# Side-Chain Changes in a Nanobody Facing a DUF86 Domain-Containing Protein

The target is a bacterial DUF86 domain-containing protein, and the binder is a nanobody, the first reference. Residues are numbered sequentially along each chain.

Target sequence: MRDYKLYLSDILESAKKILDYTKNITYDEFMLDSKTIDAVVRNLEIIGEAANKIPEKITALYPEIPWRSMIGMRNLLVHEYFGVSIKIIWETIKRDIPDLIKKIENINL

Starting nanobody sequence: QVQLQESGGGLVQPGGSLRLSCAASGSVSRISGMGWYRQPPGKQREWVATIMNLDWTYYADSVKGRFAISRDNAKNTVYLQMNDLKPEDTAVYYCNAIDEDGQSWGQGTQVTVSS

In silico complex, binder last:
Amino acid sequence: MRDYKLYLSDILESAKKILDYTKNITYDEFMLDSKTIDAVVRNLEIIGEAANKIPEKITALYPEIPWRSMIGMRNLLVHEYFGVSIKIIWETIKRDIPDLIKKIENINL
Amino acid sequence: QVQLQESGGGLVQPGGSLRLSCAASGSVSRISGMGWYRQPPGKQREWVATIMNLDWTYYADSVKGRFAISRDNAKNTVYLQMNDLKPEDTAVYYCNAIDEDGQSWGQGTQVTVSS
């Protein structure tokens, strides 16, 4: 049996990296920064991979956490056939990642 | 394999509204996201909107505030409510679905906005 708390820690760590990498930059600056975009994309993939490994009996205890959305984002990024809009990534950083961090920190790890 | 069927396209005047539907069938339990793309006449296919599960929604700047994407998981259907339609919204609209193995695409539905 894997300890799901390790996967939750992975999600939290990667989400915090995303915020750290993108603090104090604008959307226009982000669009031109391919290195930062690549780092954010990799961490979004890590988040979705870790969410996918958490057992349903655990995810059912925390329905407020967007488990399926995290998995969906990873699936989009690895399988995008027509390109992923940088706008999708940016809105996730600004709107959804801070909310995700808050929700995971409310779990007593 | 996932099959996608779009409906709801048609001819509408500027300022009008349409609601597109895309019903998914087949291996639908693994679908994690759905979205809409469009191909205007003589142009490349462009992204319109995406919904991850039921809650993470995203829009292209050209449609934000006018279009709304939603999903009914019980019916395995995604919707695109299109309001305040403009001639530049004229396109073939394609639904897509995303799972761990890749993407599936519908056949497209024509939307024409003409005065």

Every structure and every outcome below is a computed prediction; none comes from a binding experiment.

## I31Y + W56R + D99N

In the reference, W56 in CDR2 packs across target residues P66, S69, M70, M73, T92 and D96. I31 in CDR1 only grazes target R68, and D99 in CDR3 lies at the edge of N75 and H79. The mutations make the first residue aromatic, replace the tryptophan with a positive charge, and neutralize the aspartate.

Following I31Y + W56R + D99N, the binder–target complex shows impaired predicted binding, so the reference stays. R56 forms a salt bridge with target D96, but the broad tryptophan packing is gone, and binder M52 and D55 lose their contacts with S69. One ionic contact probably does not repay that lost surface, though the three mutations cannot be separated.

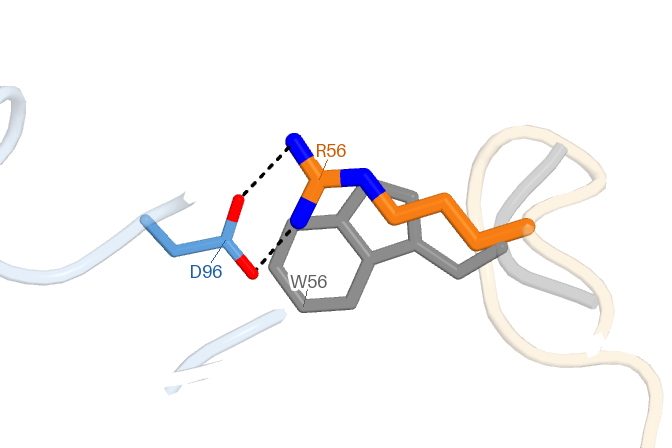
W56R, with the old binder laid onto the new pose and target residue D96 drawn; the old side chain is gray, the new one orange and the target blue. Only one of the repeated predictions is pictured each time, with dashes for its possible hydrogen bonds; the text counts only contacts that most of the models share.

## R30M + I31V + Y58V

Y58 in CDR2 packs on target M73, I88, E91 and T92 and hydrogen-bonds to T92 and D96. In CDR1, R30 has no lasting target contact and I31 only brushes R68. All three become uncharged aliphatic or thioether side chains.

If you make R30M + I31V + Y58V in this binder, predicted binding to the target goes down sharply. The reference is kept. The model settles on no reliable docked arrangement, so there are no new contacts to compare. Valine cannot supply tyrosine's ring or its hydroxyl, which may contribute, but the other two mutations could matter too.

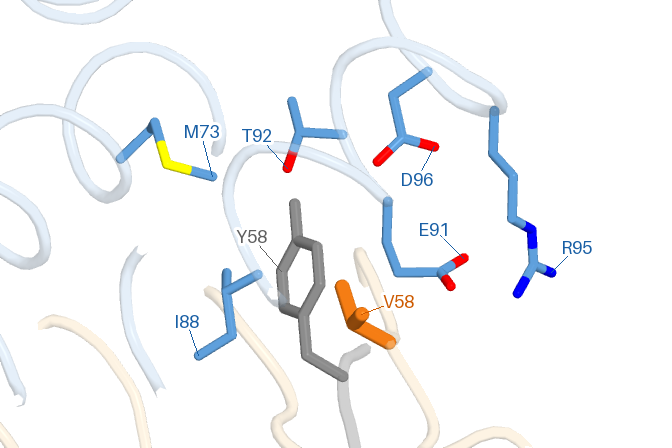
Y58V, with target residues M73, I88, E91, T92, R95 and D96 drawn.

## R30V + M52T + N53Q

M52 in CDR2 packs on target S69, G72, M73 and L76, while its backbone hydrogen-bonds to S69. Its neighbor N53 packs on R68, and R30 again has no lasting contact. The variant shortens M52 to a polar threonine, lengthens N53 and removes the charge of R30.

The outcome of R30V + M52T + N53Q is a large predicted loss of binding to the target, and the reference is unchanged. Again no trustworthy pose emerges. Threonine offers less nonpolar surface than methionine, a plausible part of the problem, but the blame cannot be divided among the three.

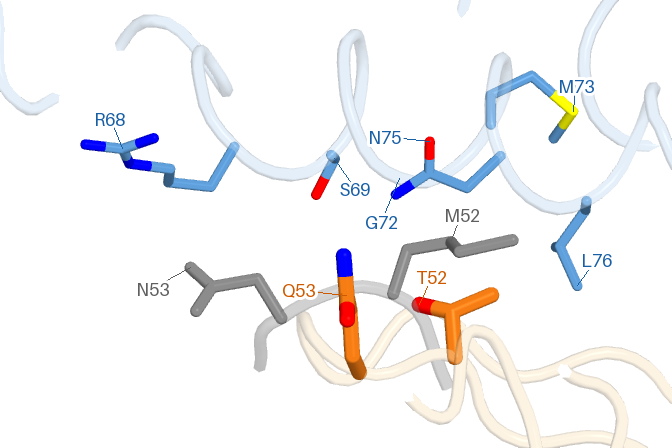
M52T and N53Q, with target residues R68, S69, G72, M73, N75 and L76 drawn.

## S32D

S32 in CDR1 hydrogen-bonds to target N75. Aspartate keeps a small polar side chain at this position but adds a negative charge.

Binder with S32D: a stronger predicted hit than the reference, and it becomes the new reference. D32 keeps the hydrogen bond to N75, packs on G72 and forms a salt bridge with target R68. That added charge pairing is the likely source of the gain.

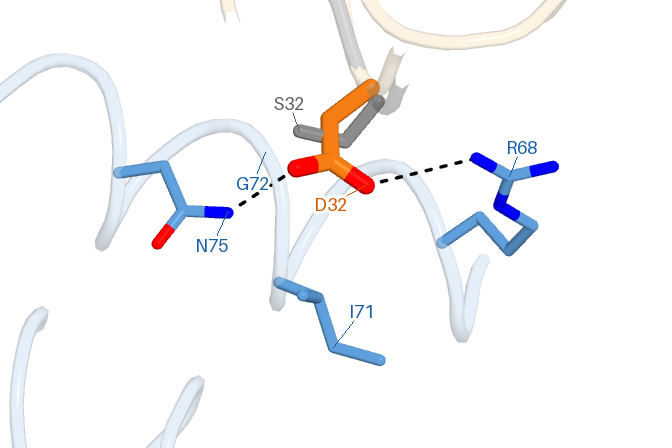
S32D, with target residues R68, I71, G72 and N75 drawn.

## Q103T

The side chain of Q103 in CDR3 hydrogen-bonds to the backbone of target H79. Threonine is shorter and cannot reach as far.

Following Q103T, the binder–target complex shows improved predicted binding, and the mutation is carried forward. Yet T103 merely skims H79, the hydrogen bond is lost, and binder I98 no longer packs on N75. The listed contacts do not explain this gain.

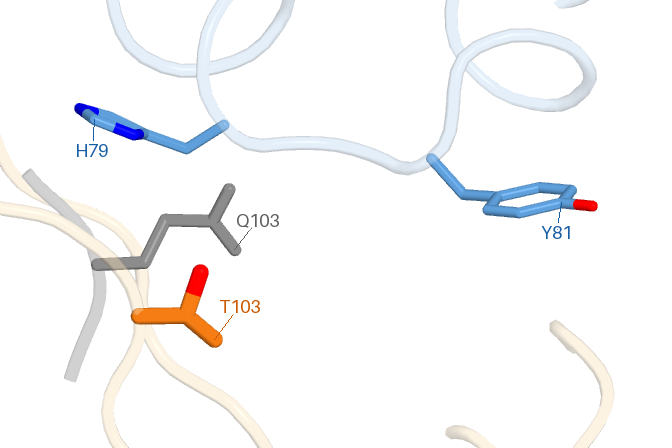
Q103T, with target residues H79 and Y81 drawn.

## G33A

G33 in CDR1 sits beside target L76 with almost no contact. Alanine adds a single methyl group.

If you make G33A in this binder, predicted binding to the target goes up, and the variant becomes the reference. A33 now packs on L76, and binder Y37 gains packing on target E80. The small nonpolar methyl probably fills space that glycine leaves open.

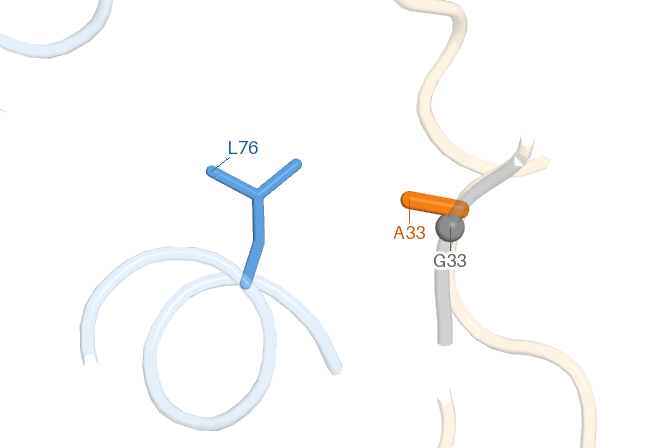
G33A, with target residue L76 drawn.

## N53W + G102N + T103H

N53 in CDR2 packs on target R68, while G102 and T103 in CDR3 lie at the fringe of H79. The mutations place a large aromatic ring at 53 and bulkier polar side chains at 102 and 103.

The outcome of N53W + G102N + T103H is a predicted loss of binding to the target; the reference stands. W53 still packs on R68, and the two CDR3 residues still only skim H79. However, A33 loses L76 and Y37 loses its contacts with E80. The added bulk may shift the binder slightly, but which mutation is responsible remains open.

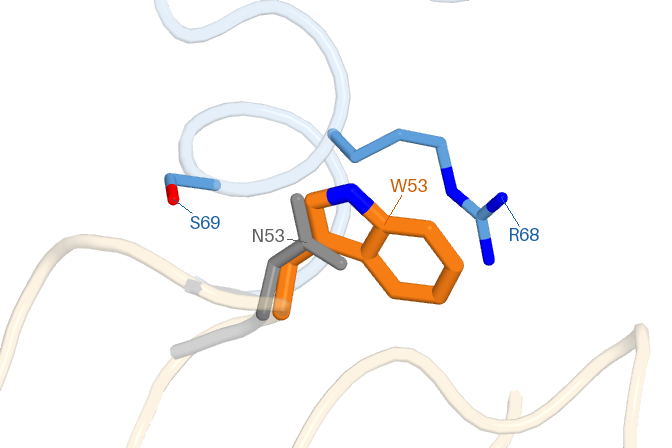
N53W, with target residues R68 and S69 drawn.

## I98D

I98 in CDR3 packs on target L76 and H79. Aspartate replaces this nonpolar side chain with a shorter, charged one.

Binder with I98D: a far weaker predicted hit than the reference, which is retained. D98 makes only slight contact with L76 and H79, and packing by A33, Y37 and W47 is lost elsewhere. A negative charge is likely a poor substitute for a greasy side chain next to leucine.

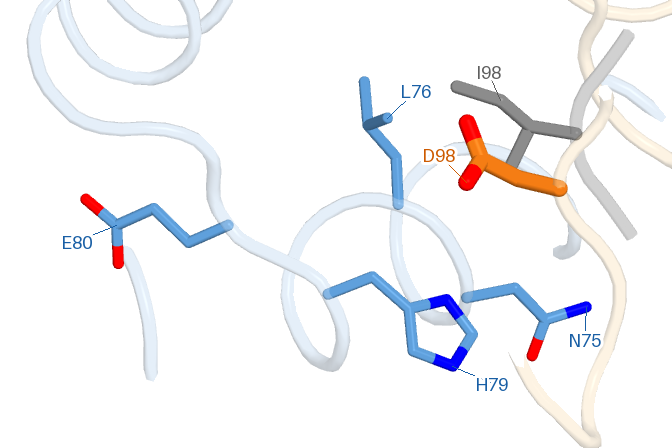
I98D, with target residues N75, L76, H79 and E80 drawn.

## T57S + Y59K + G102R

The backbone of T57 in CDR2 hydrogen-bonds to target R95. Nearby Y59 lies at the margin of K87, and G102 in CDR3 at that of H79. The variant trims T57 and introduces two positive charges.

Following T57S + Y59K + G102R, the binder–target complex shows severely impaired predicted binding, and the reference does not change. S57 keeps its backbone hydrogen bond, but K59 and R102 find no stable partner, and A33 and Y37 lose their packing. A lysine near target K87 may be unfavorable, although the contacts do not isolate a cause.

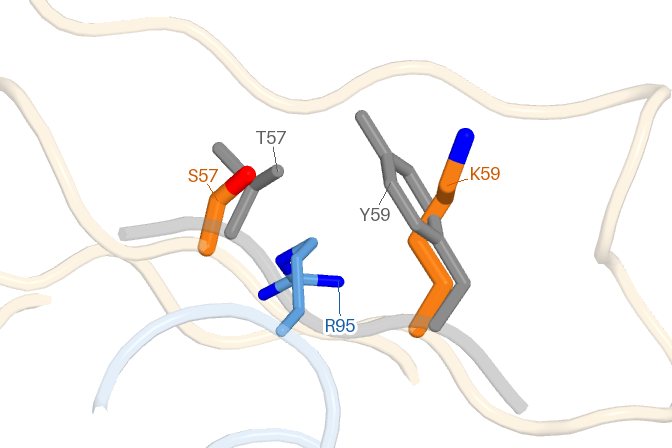
T57S and Y59K, with target residue R95 drawn.

## D99T

D99 in CDR3 lies at the edge of target N75 and H79 without a firm contact. Threonine removes its charge.

If you make D99T in this binder, predicted binding to the target stays put, and the reference is kept. T99 has the same marginal contacts. The aspartate's charge had no listed partner, which fits the lack of change.

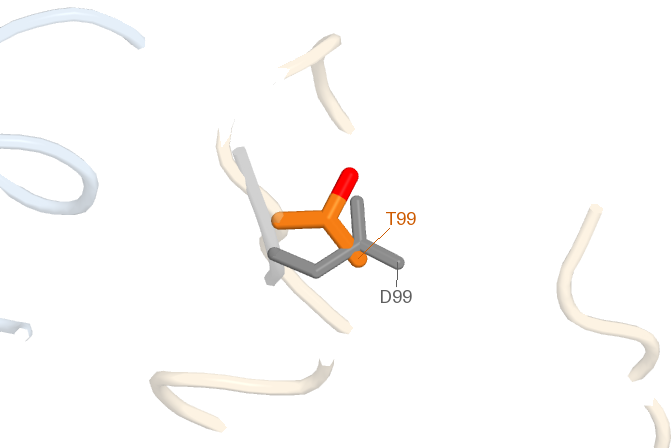
D99T, with no target residue close enough to be drawn.

## T103S

T103 in CDR3 lies against target H79 only lightly. Serine keeps the hydroxyl but drops the methyl group.

The outcome of T103S is a predicted loss of binding to the target, so threonine remains in the reference. S103 has the same slight contact with H79, while A33 loses L76 and Y37 loses its packing on E80. The missing methyl may matter indirectly; the contacts at 103 itself do not show why.

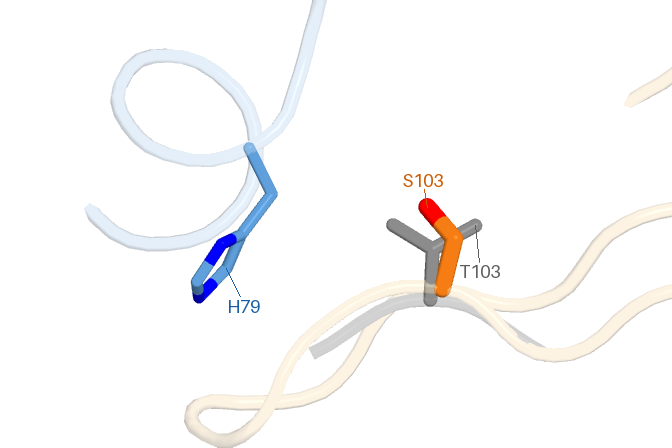
T103S, with target residue H79 drawn.

## S29Y + R30I + D55V

D55 in CDR2 packs on target P66 and hydrogen-bonds to S69. In CDR1, S29 grazes R68 and R30 has no lasting contact. The mutations bring in an aromatic ring and two aliphatic side chains.

Binder with S29Y + R30I + D55V: a far weaker predicted hit than the reference, which stays in place. I30 packs on R68, but Y29 makes no stable contact and V55 retains only a faint touch on S69. Valine cannot replace the aspartate's hydrogen bond, a possible contributor among three mutations.

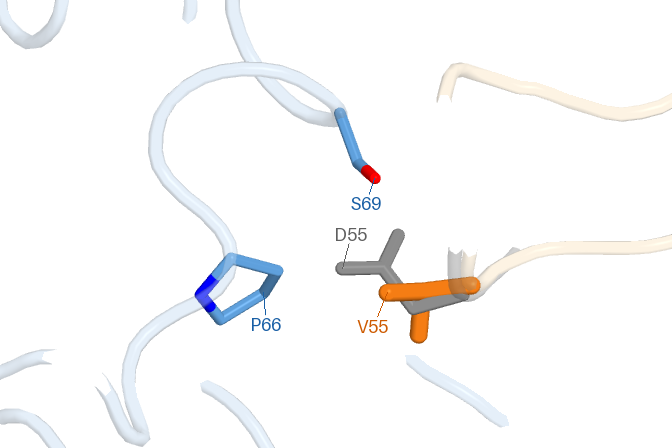
D55V, with target residues P66 and S69 drawn.

## D55R

The same D55, with its packing on target P66 and hydrogen bond to S69, now changes alone to a long, positively charged arginine.

Following D55R, the binder–target complex shows impaired predicted binding, and the reference remains. The R55 side chain hydrogen-bonds to the backbone of target P63 and E64, but the S69 and P66 contacts disappear. It also lies near target K103, where like charges probably repel.

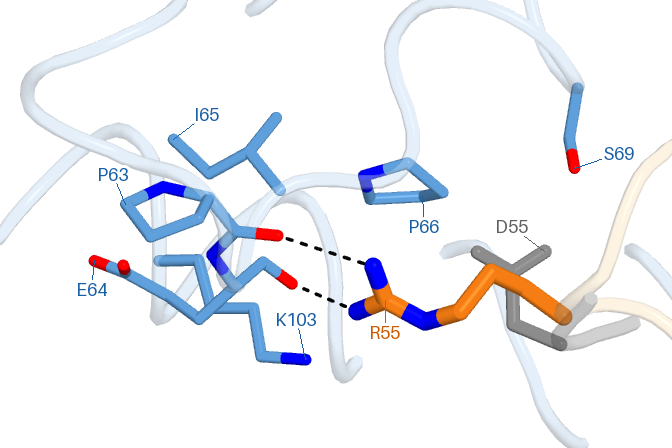
D55R, with target residues P63, E64, I65, P66, S69 and K103 drawn.

## D55L

Here D55 becomes leucine, which is nonpolar and similar in length, testing the position without a new charge.

If you make D55L in this binder, predicted binding to the target goes down, and aspartate is kept. L55 still packs on P66 but loses the hydrogen bond to S69. Packing alone seems not to compensate for that polar contact.

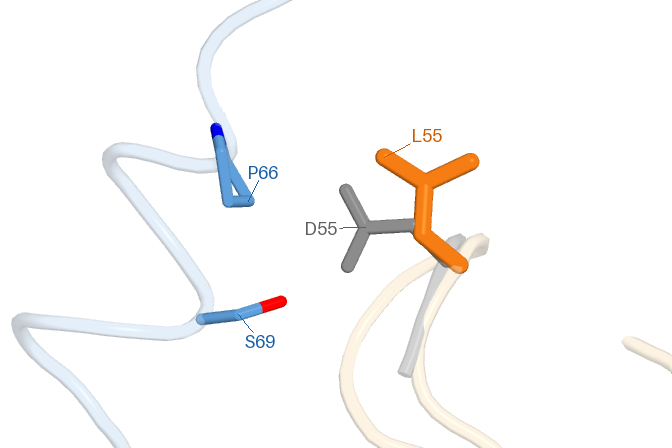
D55L, with target residues P66 and S69 drawn.

## T50K

T50 in CDR2 packs on target I88. Lysine is much longer and carries a positive charge.

The outcome of T50K is a large predicted loss of binding to the target; the reference is unchanged. K50 forms a salt bridge with target E80, yet its packing on I88 goes, as does packing by A33, Y37 and W47. The long charged chain probably disturbs its closely packed surroundings more than the salt bridge helps.

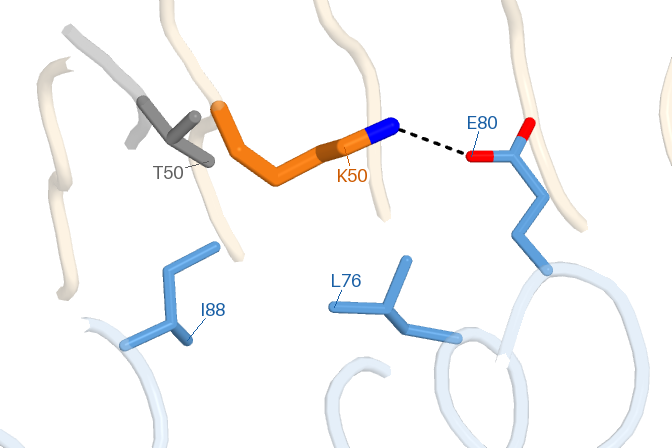
T50K, with target residues L76, E80 and I88 drawn.

## D32G

D32 in CDR1 holds a salt bridge with target R68, a hydrogen bond to N75 and packing on G72 and N75. Glycine removes the whole side chain.

Binder with D32G: a weaker predicted hit than the reference, which keeps D32. G32 barely reaches R68 and G72, and A33 and Y37 lose contacts too. Losing the negative charge opposite R68 is the likely main cost, consistent with the result of S32D.

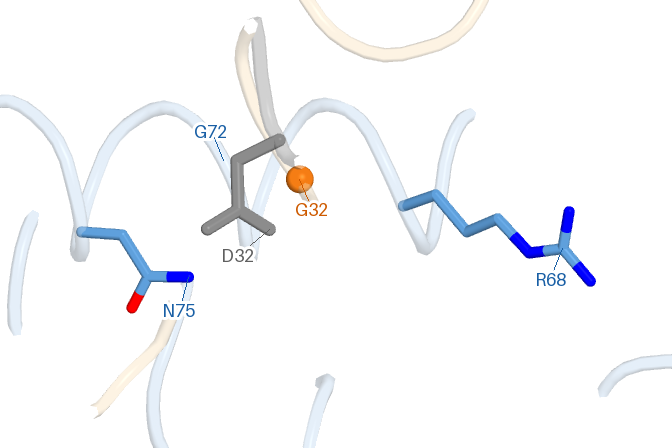
D32G, with target residues R68, G72 and N75 drawn.

## M52L + N53G + D99T

M52 in CDR2 packs on target S69, G72, M73 and L76, with a backbone hydrogen bond to S69. N53 packs on R68, and D99 lies at the edge of N75 and H79. The variant swaps one nonpolar side chain for another, removes the side chain at 53 and repeats D99T.

Following M52L + N53G + D99T, the binder–target complex shows improved predicted binding, and all three mutations enter the reference. L52 preserves every listed M52 contact, G53 retreats from R68, and the T99 backbone hydrogen-bonds to H79. Binder R30 now packs on R68 despite their like charges. Since D99T alone changed little, the gain may depend on M52L, N53G or the combination.

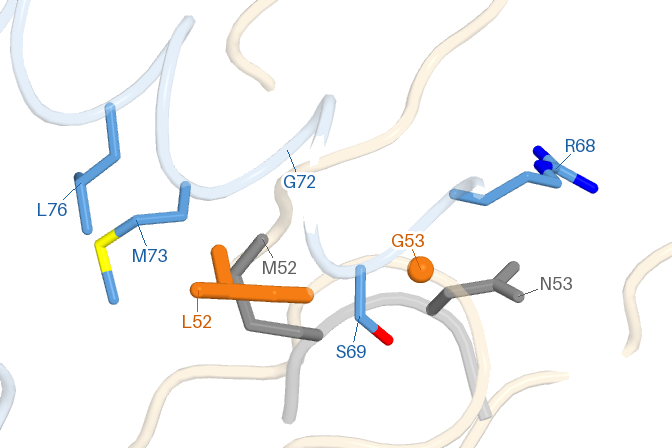
M52L and N53G, with target residues R68, S69, G72, M73 and L76 drawn.

## Y58M

Y58 in CDR2 now packs on target I88 and E91 and hydrogen-bonds to T92. Methionine is flexible and nonpolar, with no hydroxyl.

If you make Y58M in this binder, predicted binding to the target goes down, and tyrosine stays. M58 keeps I88 but loses E91 and T92, and R30 no longer packs on R68. The missing aromatic ring and hydroxyl are the probable reason.

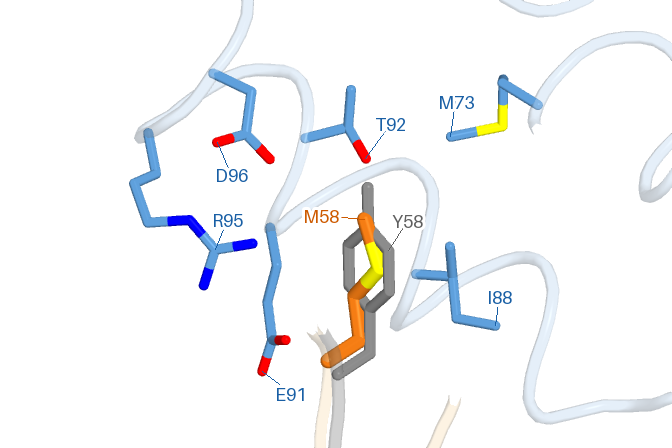
Y58M, with target residues M73, I88, E91, T92, R95 and D96 drawn.

## The Final Nanobody

The best design overall carries S32D, G33A, M52L, N53G, D99T and Q103T, and its predicted binding is far better than that of the starting nanobody.

Final nanobody sequence: QVQLQESGGGLVQPGGSLRLSCAASGSVSRIDAMGWYRQPPGKQREWVATILGLDWTYYADSVKGRFAISRDNAKNTVYLQMNDLKPEDTAVYYCNAITEDGTSWGQGTQVTVSS

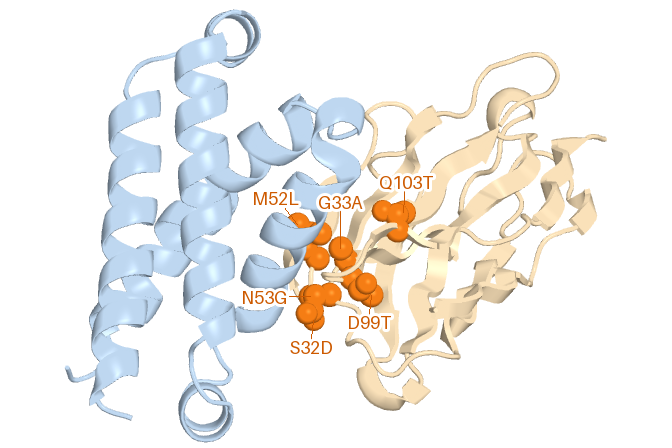
The whole final complex, with the target pale blue, the binder pale orange and the side chains that differ from the start shown as orange spheres.

## What This Target Wants from a Binder

The predictions favor a nonpolar center with selective polar contacts around it. At binder position 98, isoleucine suits the surface around target L76 and H79, while aspartate is strongly disfavored. Position 52 appears to want a nonpolar side chain: leucine keeps the methionine's contacts, though both were judged only alongside other mutations. Alanine is preferred to glycine at 33; larger residues there are untested.

Near target R68, position 32 favors aspartate over both serine and glycine. At 58, tyrosine is favored for combining aromatic packing with a hydrogen bond; methionine is worse, and valine failed in a combination. W56 offers broad packing, but its replacement by arginine was never tested alone.

Aspartate is favored at 55 over arginine and leucine. Its hydrogen bond to S69 may help, but that bond is not listed in the final complex, so the explanation is tentative. Threonine is preferred at 103 over glutamine and serine, for reasons the contacts leave unclear. Position 99 tolerates aspartate or threonine, and glycine at 53 is acceptable within the final combination.

The main thing to avoid is judging a mutation by one new contact. Lysine at 50 and arginine at 55 both gain polar partners, yet both are predicted to weaken binding. New charges are best reserved for places with an opposite charge nearby and no valuable packing to lose.